Refining a minibinder against methionine–tRNA ligase

The target, a methionine–tRNA ligase sequence from Bacteria candidate phyla, possibly a single domain of the enzyme: MKPLITYDDFAKLDIRVGTVINCEEKEGSEKLLRLTVDFGEHGMRNILSGIKKWYKPSDLIGKQFVFVFNLAPRKMMGEESEGMILAAEGKKPQPLKPKSKVPPGAPIL

The starting minibinder, 81 residues long: SLKKLEKKAKKFFKEYGITLEEAIEFFSKLPGENQKIYKTAKEKYKKGKLSEEFSAALYRNIYLMQQKDPELLEKFLKFKQ

Here is the predicted structure of the unmutated complex.
Amino acid sequence: MKPLITYDDFAKLDIRVGTVINCEEKEGSEKLLRLTVDFGEHGMRNILSGIKKWYKPSDLIGKQFVFVFNLAPRKMMGEESEGMILAAEGKKPQPLKPKSKVPPGAPIL
Amino acid sequence: SLKKLEKKAKKFFKEYGITLEEAIEFFSKLPGENQKIYKTAKEKYKKGKLSEEFSAALYRNIYLMQQKDPELLEKFLKFKQ
């Protein structure tokens, strides 16, 4: 079990629902998908995720998932990723979804 | 609401005689944070594959950028000419 945190520690995270408006395989990568994600009034972002083995672009386009929005940008194969998709770990990672459609950019409490 | 923001964005495009296609072309050539997204949008547009949700996001984001940087609108209008 990871160490306990306070509510103030949790409150530092900005977690939001985003709608995948485009998805492409990262050039020269066997692992990375480039998600173009709409966060509504908070803008659009490219986010890279290592889920290509289990998901193709058509599985993700038009669908909503849960993202960490305030993760410091990271370079992955020379391209910046501006967030991280949250997924349940397992044999096939399971990206988290809202129960029903919500406005893009909706915060997670 | 996002619907209200989208309506404002489309009204802005109409008032200035701006098409989404022209805006995509301009921003795809403008160095900046979202240039790669606009280059992707250009490719999708040319192939007739730009989705409604992608289009809506583009309208909103271009409108919001113009509100924050009025000089950007001037540069865009000169680009159209």
């Amino acid at each position: 079990m990871k160490p306990l945190i306070t509510y103030d520690d949790f409150a530092k995270l900005d977690i939001r629902v985003g709608t995948v408006i485009n998805c492409e395989e990262k050039e020269g990568s066997e692992k990375l998908l480039r998600l173009t994600v709409d966060f509504g009034e908070h803008g659009m972002r490219n986010i890279l995720s290592g889920i290509k083995k289990w998901y193709k672009p058509s599985d993700l386009i038009g669908k909503q998932f849960v993202f960490v929005f305030n993760l410091a940008p990271r370079k992955m194969m020379g391209e910046e990723s501006e967030g991280m998709i949250l997924a349940a770990e397992g044999k096939k990672p399971q990206p988290l979804k809202p129960k029903s459609k919500v406005p893009p950019g909706a915060p997670i409490l | 609401s996002l619907k209200k923001l989208e309506k404002k964005a489309k009204k802005f495009f109409k008032e200035y005689g701006i098409t989404l296609e022209e805006a995509i072309e301009f921003f795809s050539k403008l160095p900046g944070e979202n240039q790669k997204i606009y280059k992707t949008a250009k490719e999708k547009y040319k192939k007739g594959k730009l989705s409604e949700e992608f289009s809506a996001a583009l309208y909103r984001n271009i409108y919001l950028m113009q509100q924050k940087d009025p000089e950007l609108l001037e540069k865009f209008l000169k680009f159209k000419q």

The site spans several strands and neighboring loops of the target. Binder helices 3 and 4 cover it, with Ile37, Ala57, Leu58 and Asn61 gathered around target Met44, and Phe54 against target Ile21 and Asn22. Binder Leu2 reaches over from helix 1 to target Gly40, Glu41 and Pro104. Many of the surrounding target residues are acidic.

None of these binders has been made or assayed, so every structure and binding effect is a prediction. Each candidate alters the binder and is compared with the reference, the best design so far, which is initially the starting sequence.

1. E53S + N61S is predicted to be tolerated, with about the same binding. The binder gives up the salt bridge from Glu53 to target Lys101, and Ser61 only grazes target Gly43 and Met44, where Asn61 sat closely. Binder Lys44 gains contact with target Asn22, and Phe54 with target Met44, which may compensate. The starting design remains the reference.

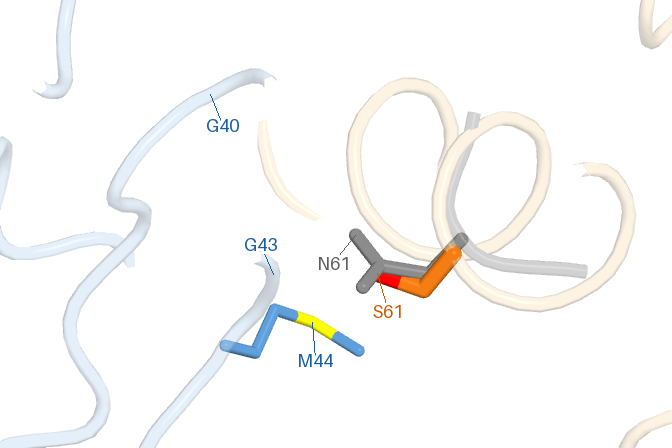
N61S near target Gly40, Gly43 and Met44, with the old side chain gray, the new one orange and target residues blue. Each close-up shows one of several predicted models, with close polar atoms joined by dashes; the description keeps to bonds found in a majority of the models.

2. N34V + E53Y is predicted to impair binding. Binder Tyr53 trades the salt bridge to target Lys101 for contact with Ile21, while Val34 loses the slight contact Asn34 had with target Met44. Candidate 1 did without that bridge, so its loss alone is an unlikely explanation. Neither change is kept.

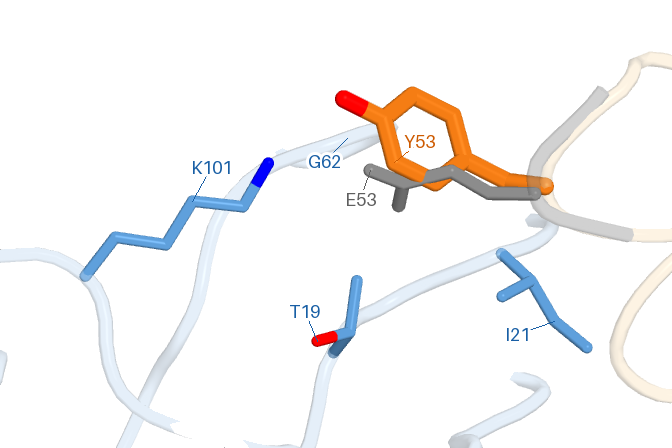
E53Y with target Thr19, Ile21, Gly62 and Lys101.

3. With E53N + R60E, predicted affinity falls sharply. Binder Arg60 formed a salt bridge with target Asp38, and Glu60 puts a negative charge beside that same carboxylate. Binder Asn53 also gives up the bridge to target Lys101. Turning attraction into repulsion is the likelier cause, though the changes are not separated.

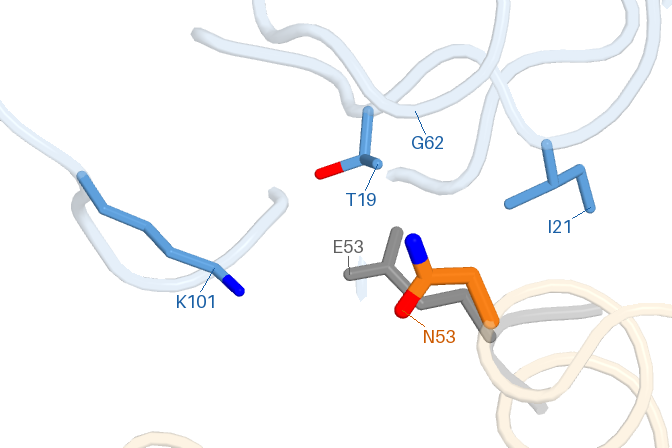
E53N alongside target Thr19, Ile21, Gly62 and Lys101.

4. T40Y + A57F is predicted to destabilize the complex severely, and the binder can no longer be placed reliably. Binder Thr40 skimmed target Asn22 and Glu24, while Ala57 fitted against target Asp38 and Met44. Aromatic rings may need more room than these positions offer, particularly where a lone methyl group already reaches the target.

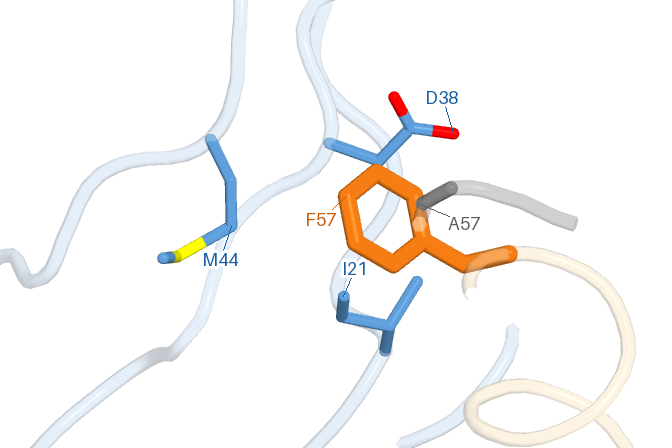
A57F with target Ile21, Asp38 and Met44.

5. F54R + L58F is expected to hurt badly, leaving the binding mode uncertain. Binder Phe54 lay against target Ile21 and Asn22, and Leu58 against target Met44. Putting a charge on this largely nonpolar patch while enlarging a nearby side chain plausibly spoils the fit.

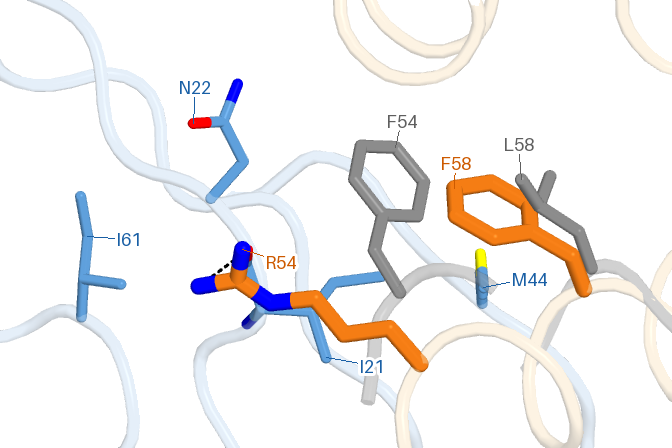
F54R + L58F near target Ile21, Asn22, Met44 and Ile61.

6. For L2T + L5V + N61F + L64Y, predicted affinity falls. Binder Thr2 only brushes target Pro103 and Pro104, losing the leucine's close fit, and Val5 drops a faint contact with target Glu41. The larger Phe61 and Tyr64 meet the same target residues as their predecessors. Their bulk seems not to offset the contact lost from helix 1.

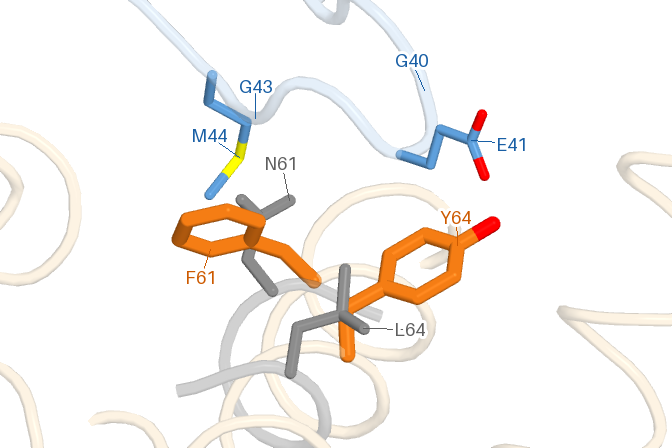
N61F + L64Y beside target Gly40, Glu41, Gly43 and Met44.

7. L2V + F54Y is predicted to leave binding about level. Binder Val2 keeps contact with target Gly40 and makes a backbone hydrogen bond to Glu41. Binder Tyr54 retains a six-membered aromatic ring on target Ile21 and Asn22 and also reaches Thr36 and Met44. Contacts slip at binder Ile37, Ala57 and Leu64, perhaps cancelling the gains, and the reference stands.

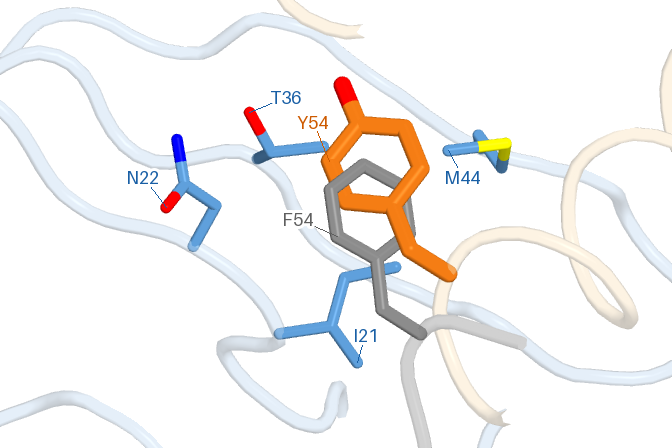
F54Y with target Ile21, Asn22, Thr36 and Met44.

8. L2N + S51A is predicted to be damaging. Binder Asn2 hydrogen-bonds to target Asp38 and still meets Pro104, but leaves Gly40 and Glu41. Binder Ala51 loses the serine's slight contact with target Ile21. A surface hydrogen bond must compete with water, so it may be poor payment for a leucine's packing.

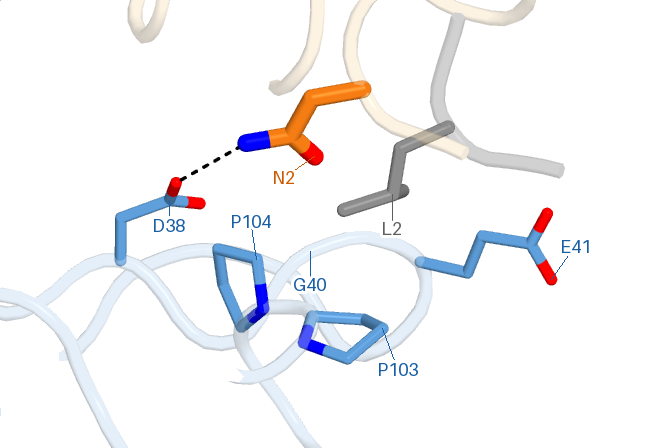
L2N among target Asp38, Gly40, Glu41, Pro103 and Pro104.

9. E33R + N34K is predicted to improve binding. Binder Glu33 sat near the like-charged target Glu82, whereas Arg33 forms salt bridges with Glu80 and Glu82 and rests against Pro73. Binder Lys34, replacing an asparagine that hardly reached the target, also pairs with Glu82 and hydrogen-bonds to the backbone of target Met44. Matching this acidic patch apparently outweighs the lysine's nearness to target Arg45. Both changes enter the new reference.

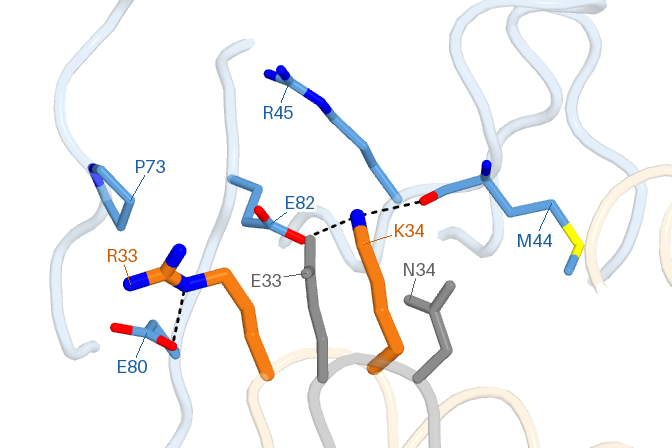
E33R + N34K with target Met44, Arg45, Pro73, Glu80 and Glu82.

10. Predicted affinity falls steeply with T40N + E53I + F54N + A57Y, and no dependable complex emerges. Binder Thr40 and Glu53 touch the target only lightly in this reference, but Phe54 spans target Ile21, Asn22, Thr36 and Met44. Removing that ring while crowding target Met44 with a tyrosine in place of binder Ala57 is the more probable trouble.

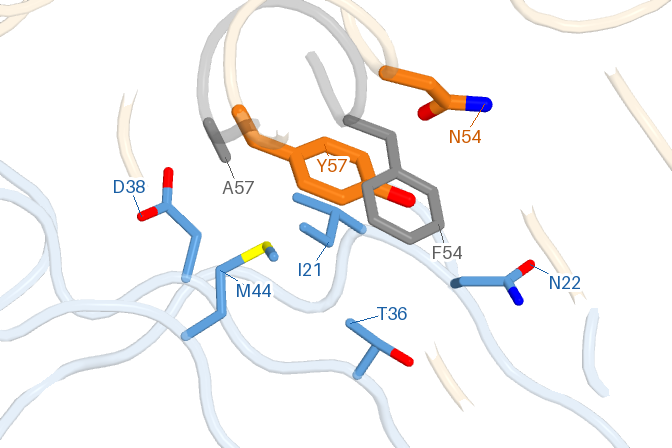
F54N + A57Y near target Ile21, Asn22, Thr36, Asp38 and Met44.

11. R33E + S51F + E53Q + L64M is predicted to be tolerated, with no clear gain. Binder Glu33 forfeits the arginine's salt bridges and again faces target Glu82. Meanwhile, binder Phe51 settles against target Ile21, Ile61 and Gly62, Met64 lies closer against target Glu41, and Gln53 stays marginal. Either the added packing compensates, or Lys34 supplies much of candidate 9's benefit. The reference keeps Arg33.

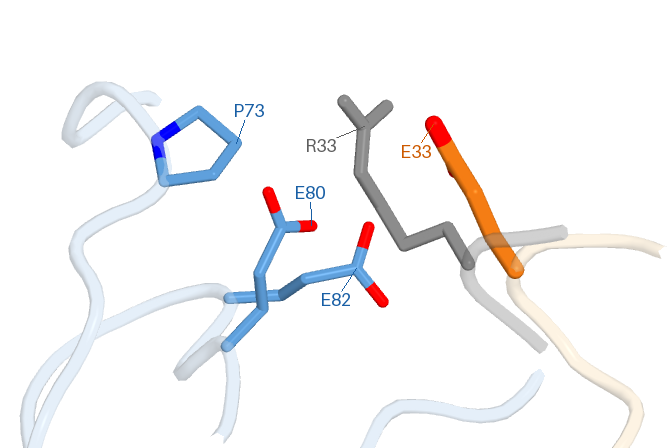
R33E beside target Pro73, Glu80 and Glu82.

12. K36G + F54M is predicted to impair binding greatly. Of the target residues that binder Phe54 covered, Met54 retains only Ile21. Binder Gly36 escapes the lysine's charge conflict with target Arg34 but makes no lasting contact, and glycine tends to loosen a helix. Lost coverage and a more flexible helix 3 could both contribute.

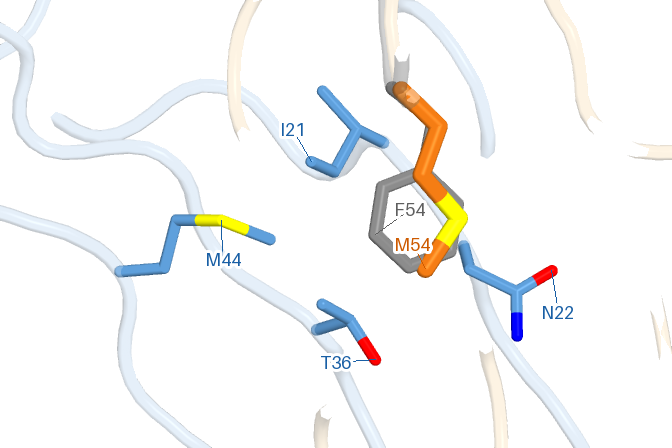
F54M with target Ile21, Asn22, Thr36 and Met44.

13. R33D + I37E is expected to hurt considerably. Binder Asp33 finds a salt bridge with target Lys75 but loses those with Glu80 and Glu82. Binder Glu37 still touches target Met44, yet leaves Thr36 and Arg45 and brings its charge near Glu82. Binder Lys34 also loses its salt bridge and backbone hydrogen bond. Since candidate 11 accommodates an acid at position 33, suspicion falls mainly on replacing the isoleucine.

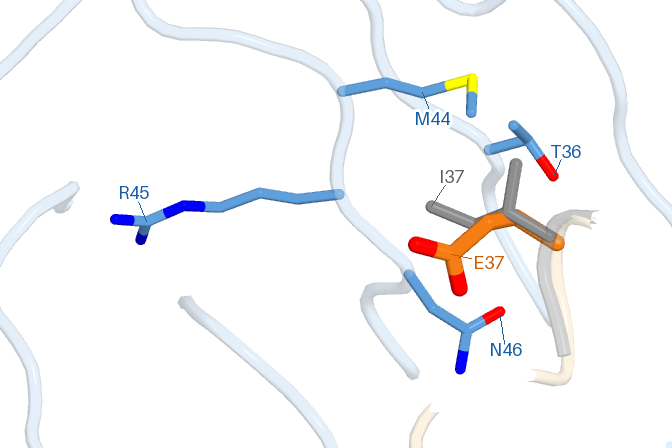
I37E near target Thr36, Met44, Arg45 and Asn46.

14. L2V + S51G + F54L + N61K is predicted to be highly damaging, with the binder's placement left in doubt. Val2 was tolerated in candidate 7, and binder Ser51 only skirted target Ile21. Likelier causes are the loss of the ring at binder position 54 and the charge replacing Asn61, which hydrogen-bonded to the backbone of target Met44.

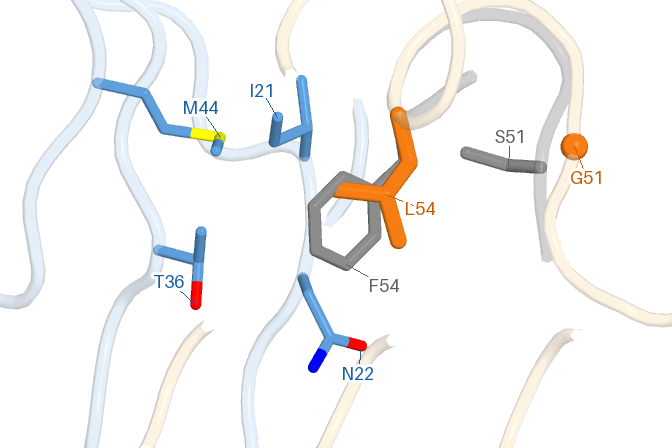
F54L + S51G with target Ile21, Asn22, Thr36 and Met44.

15. K36Y + F54H + A57F + R60Y is predicted to destabilize the complex strongly, and no trustworthy arrangement is found. The binder swaps Phe54 for a smaller, more polar ring, enlarges Ala57 beside target Met44, removes the arginine that paired with target Asp38, and puts a tyrosine where Lys36 met target Arg34. Any of these could be responsible.

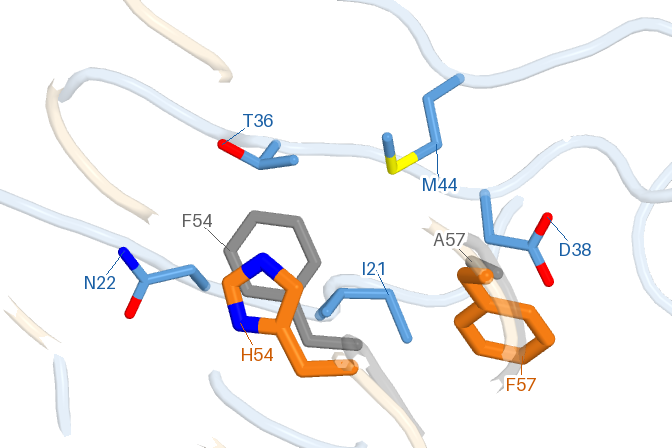
A57F + F54H near target Ile21, Asn22, Thr36, Asp38 and Met44.

16. Y38L + T40A is predicted to impair binding. Binder Leu38 loses the tyrosine's glancing contact with target Met44, and Ala40 skims target Asn22 and Glu24 much as threonine did. These small differences explain little. Binder Lys34 does lose its salt bridge to target Glu82, hinting at an indirect effect on how helix 3 sits.

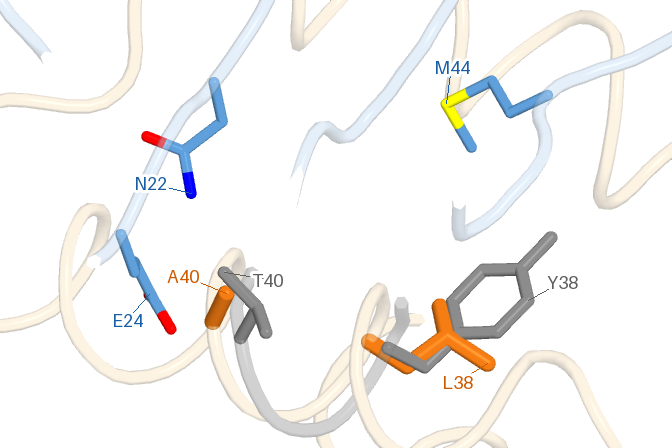
T40A + Y38L with target Asn22, Glu24 and Met44.

17. With R33Q + K34N + A57T + L58E, predicted affinity falls a long way and the model cannot settle on a binding mode. Both binder charges facing target Glu82 are gone, although the starting design docked without them. That points toward binder Thr57 and Glu58, which put a branched polar group and a charge where nonpolar side chains met target Met44.

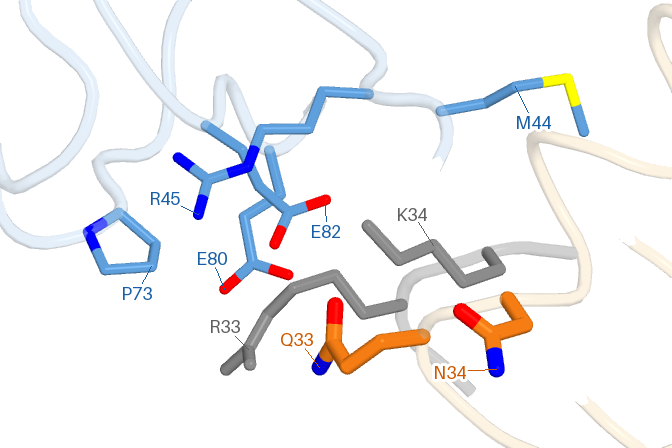
R33Q + K34N, laid onto the reference's pose, with target Met44, Arg45, Pro73, Glu80 and Glu82.

18. A9G + K36T + E43K + N61Q is predicted to improve binding. Binder Glu43 lay near the like-charged target Glu24, whereas Lys43 forms salt bridges with Glu24 and Glu27, albeit close to Arg34. Binder Thr36 removes the old lysine's conflict with target Arg34 and rests on Asn46. Binder Gln61 preserves the hydrogen bond to the backbone of target Met44, and position 9 has no lasting target contact before or after. Better charge matching is a plausible reason, but no change is isolated. All four are kept.

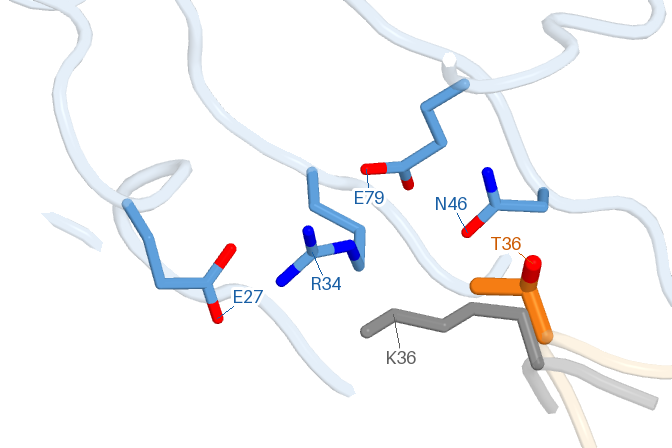
K36T with target Glu27, Arg34, Asn46 and Glu79.

Candidate 18 is the best design overall. It carries A9G + E33R + N34K + K36T + E43K + N61Q, has a confidently modelled interface, and is predicted to bind better than the starting design.

Its sequence: SLKKLEKKGKKFFKEYGITLEEAIEFFSKLPGRKQTIYKTAKKKYKKGKLSEEFSAALYRQIYLMQQKDPELLEKFLKFKQ

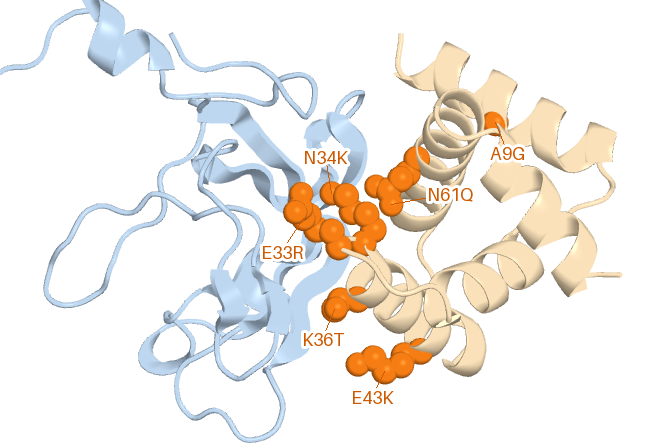
The whole final complex, with the target pale blue, the binder pale orange and side chains that differ from the start as orange spheres.

For this target, the predictions favor a close, mostly nonpolar fit around its Met44 and Ile21. On the binder, that means Ile37, Leu58, a small Ala57, and phenylalanine or tyrosine at position 54. An amide at binder position 61 can hydrogen-bond to the backbone of target Met44, though serine is tolerated. Leucine, or possibly valine, suits binder position 2 against the target's Gly40 and Glu41.

Around that center, the predictions favor positive charges facing the target's acids: binder Lys34 and, less certainly, Arg33 toward Glu82; binder Lys43 toward Glu24 and Glu27; and binder Arg60 toward Asp38. An uncharged threonine fits binder position 36, while position 53 does not seem to need its original salt bridge.

The predictions disfavor acids at binder positions 37, 58 and 60, larger side chains at 57, polar ones at 2, and the other replacements tried at 54. Every candidate combines changes, so these preferences are inferences, firmest where the pattern recurs, as it does at binder positions 54 and 57.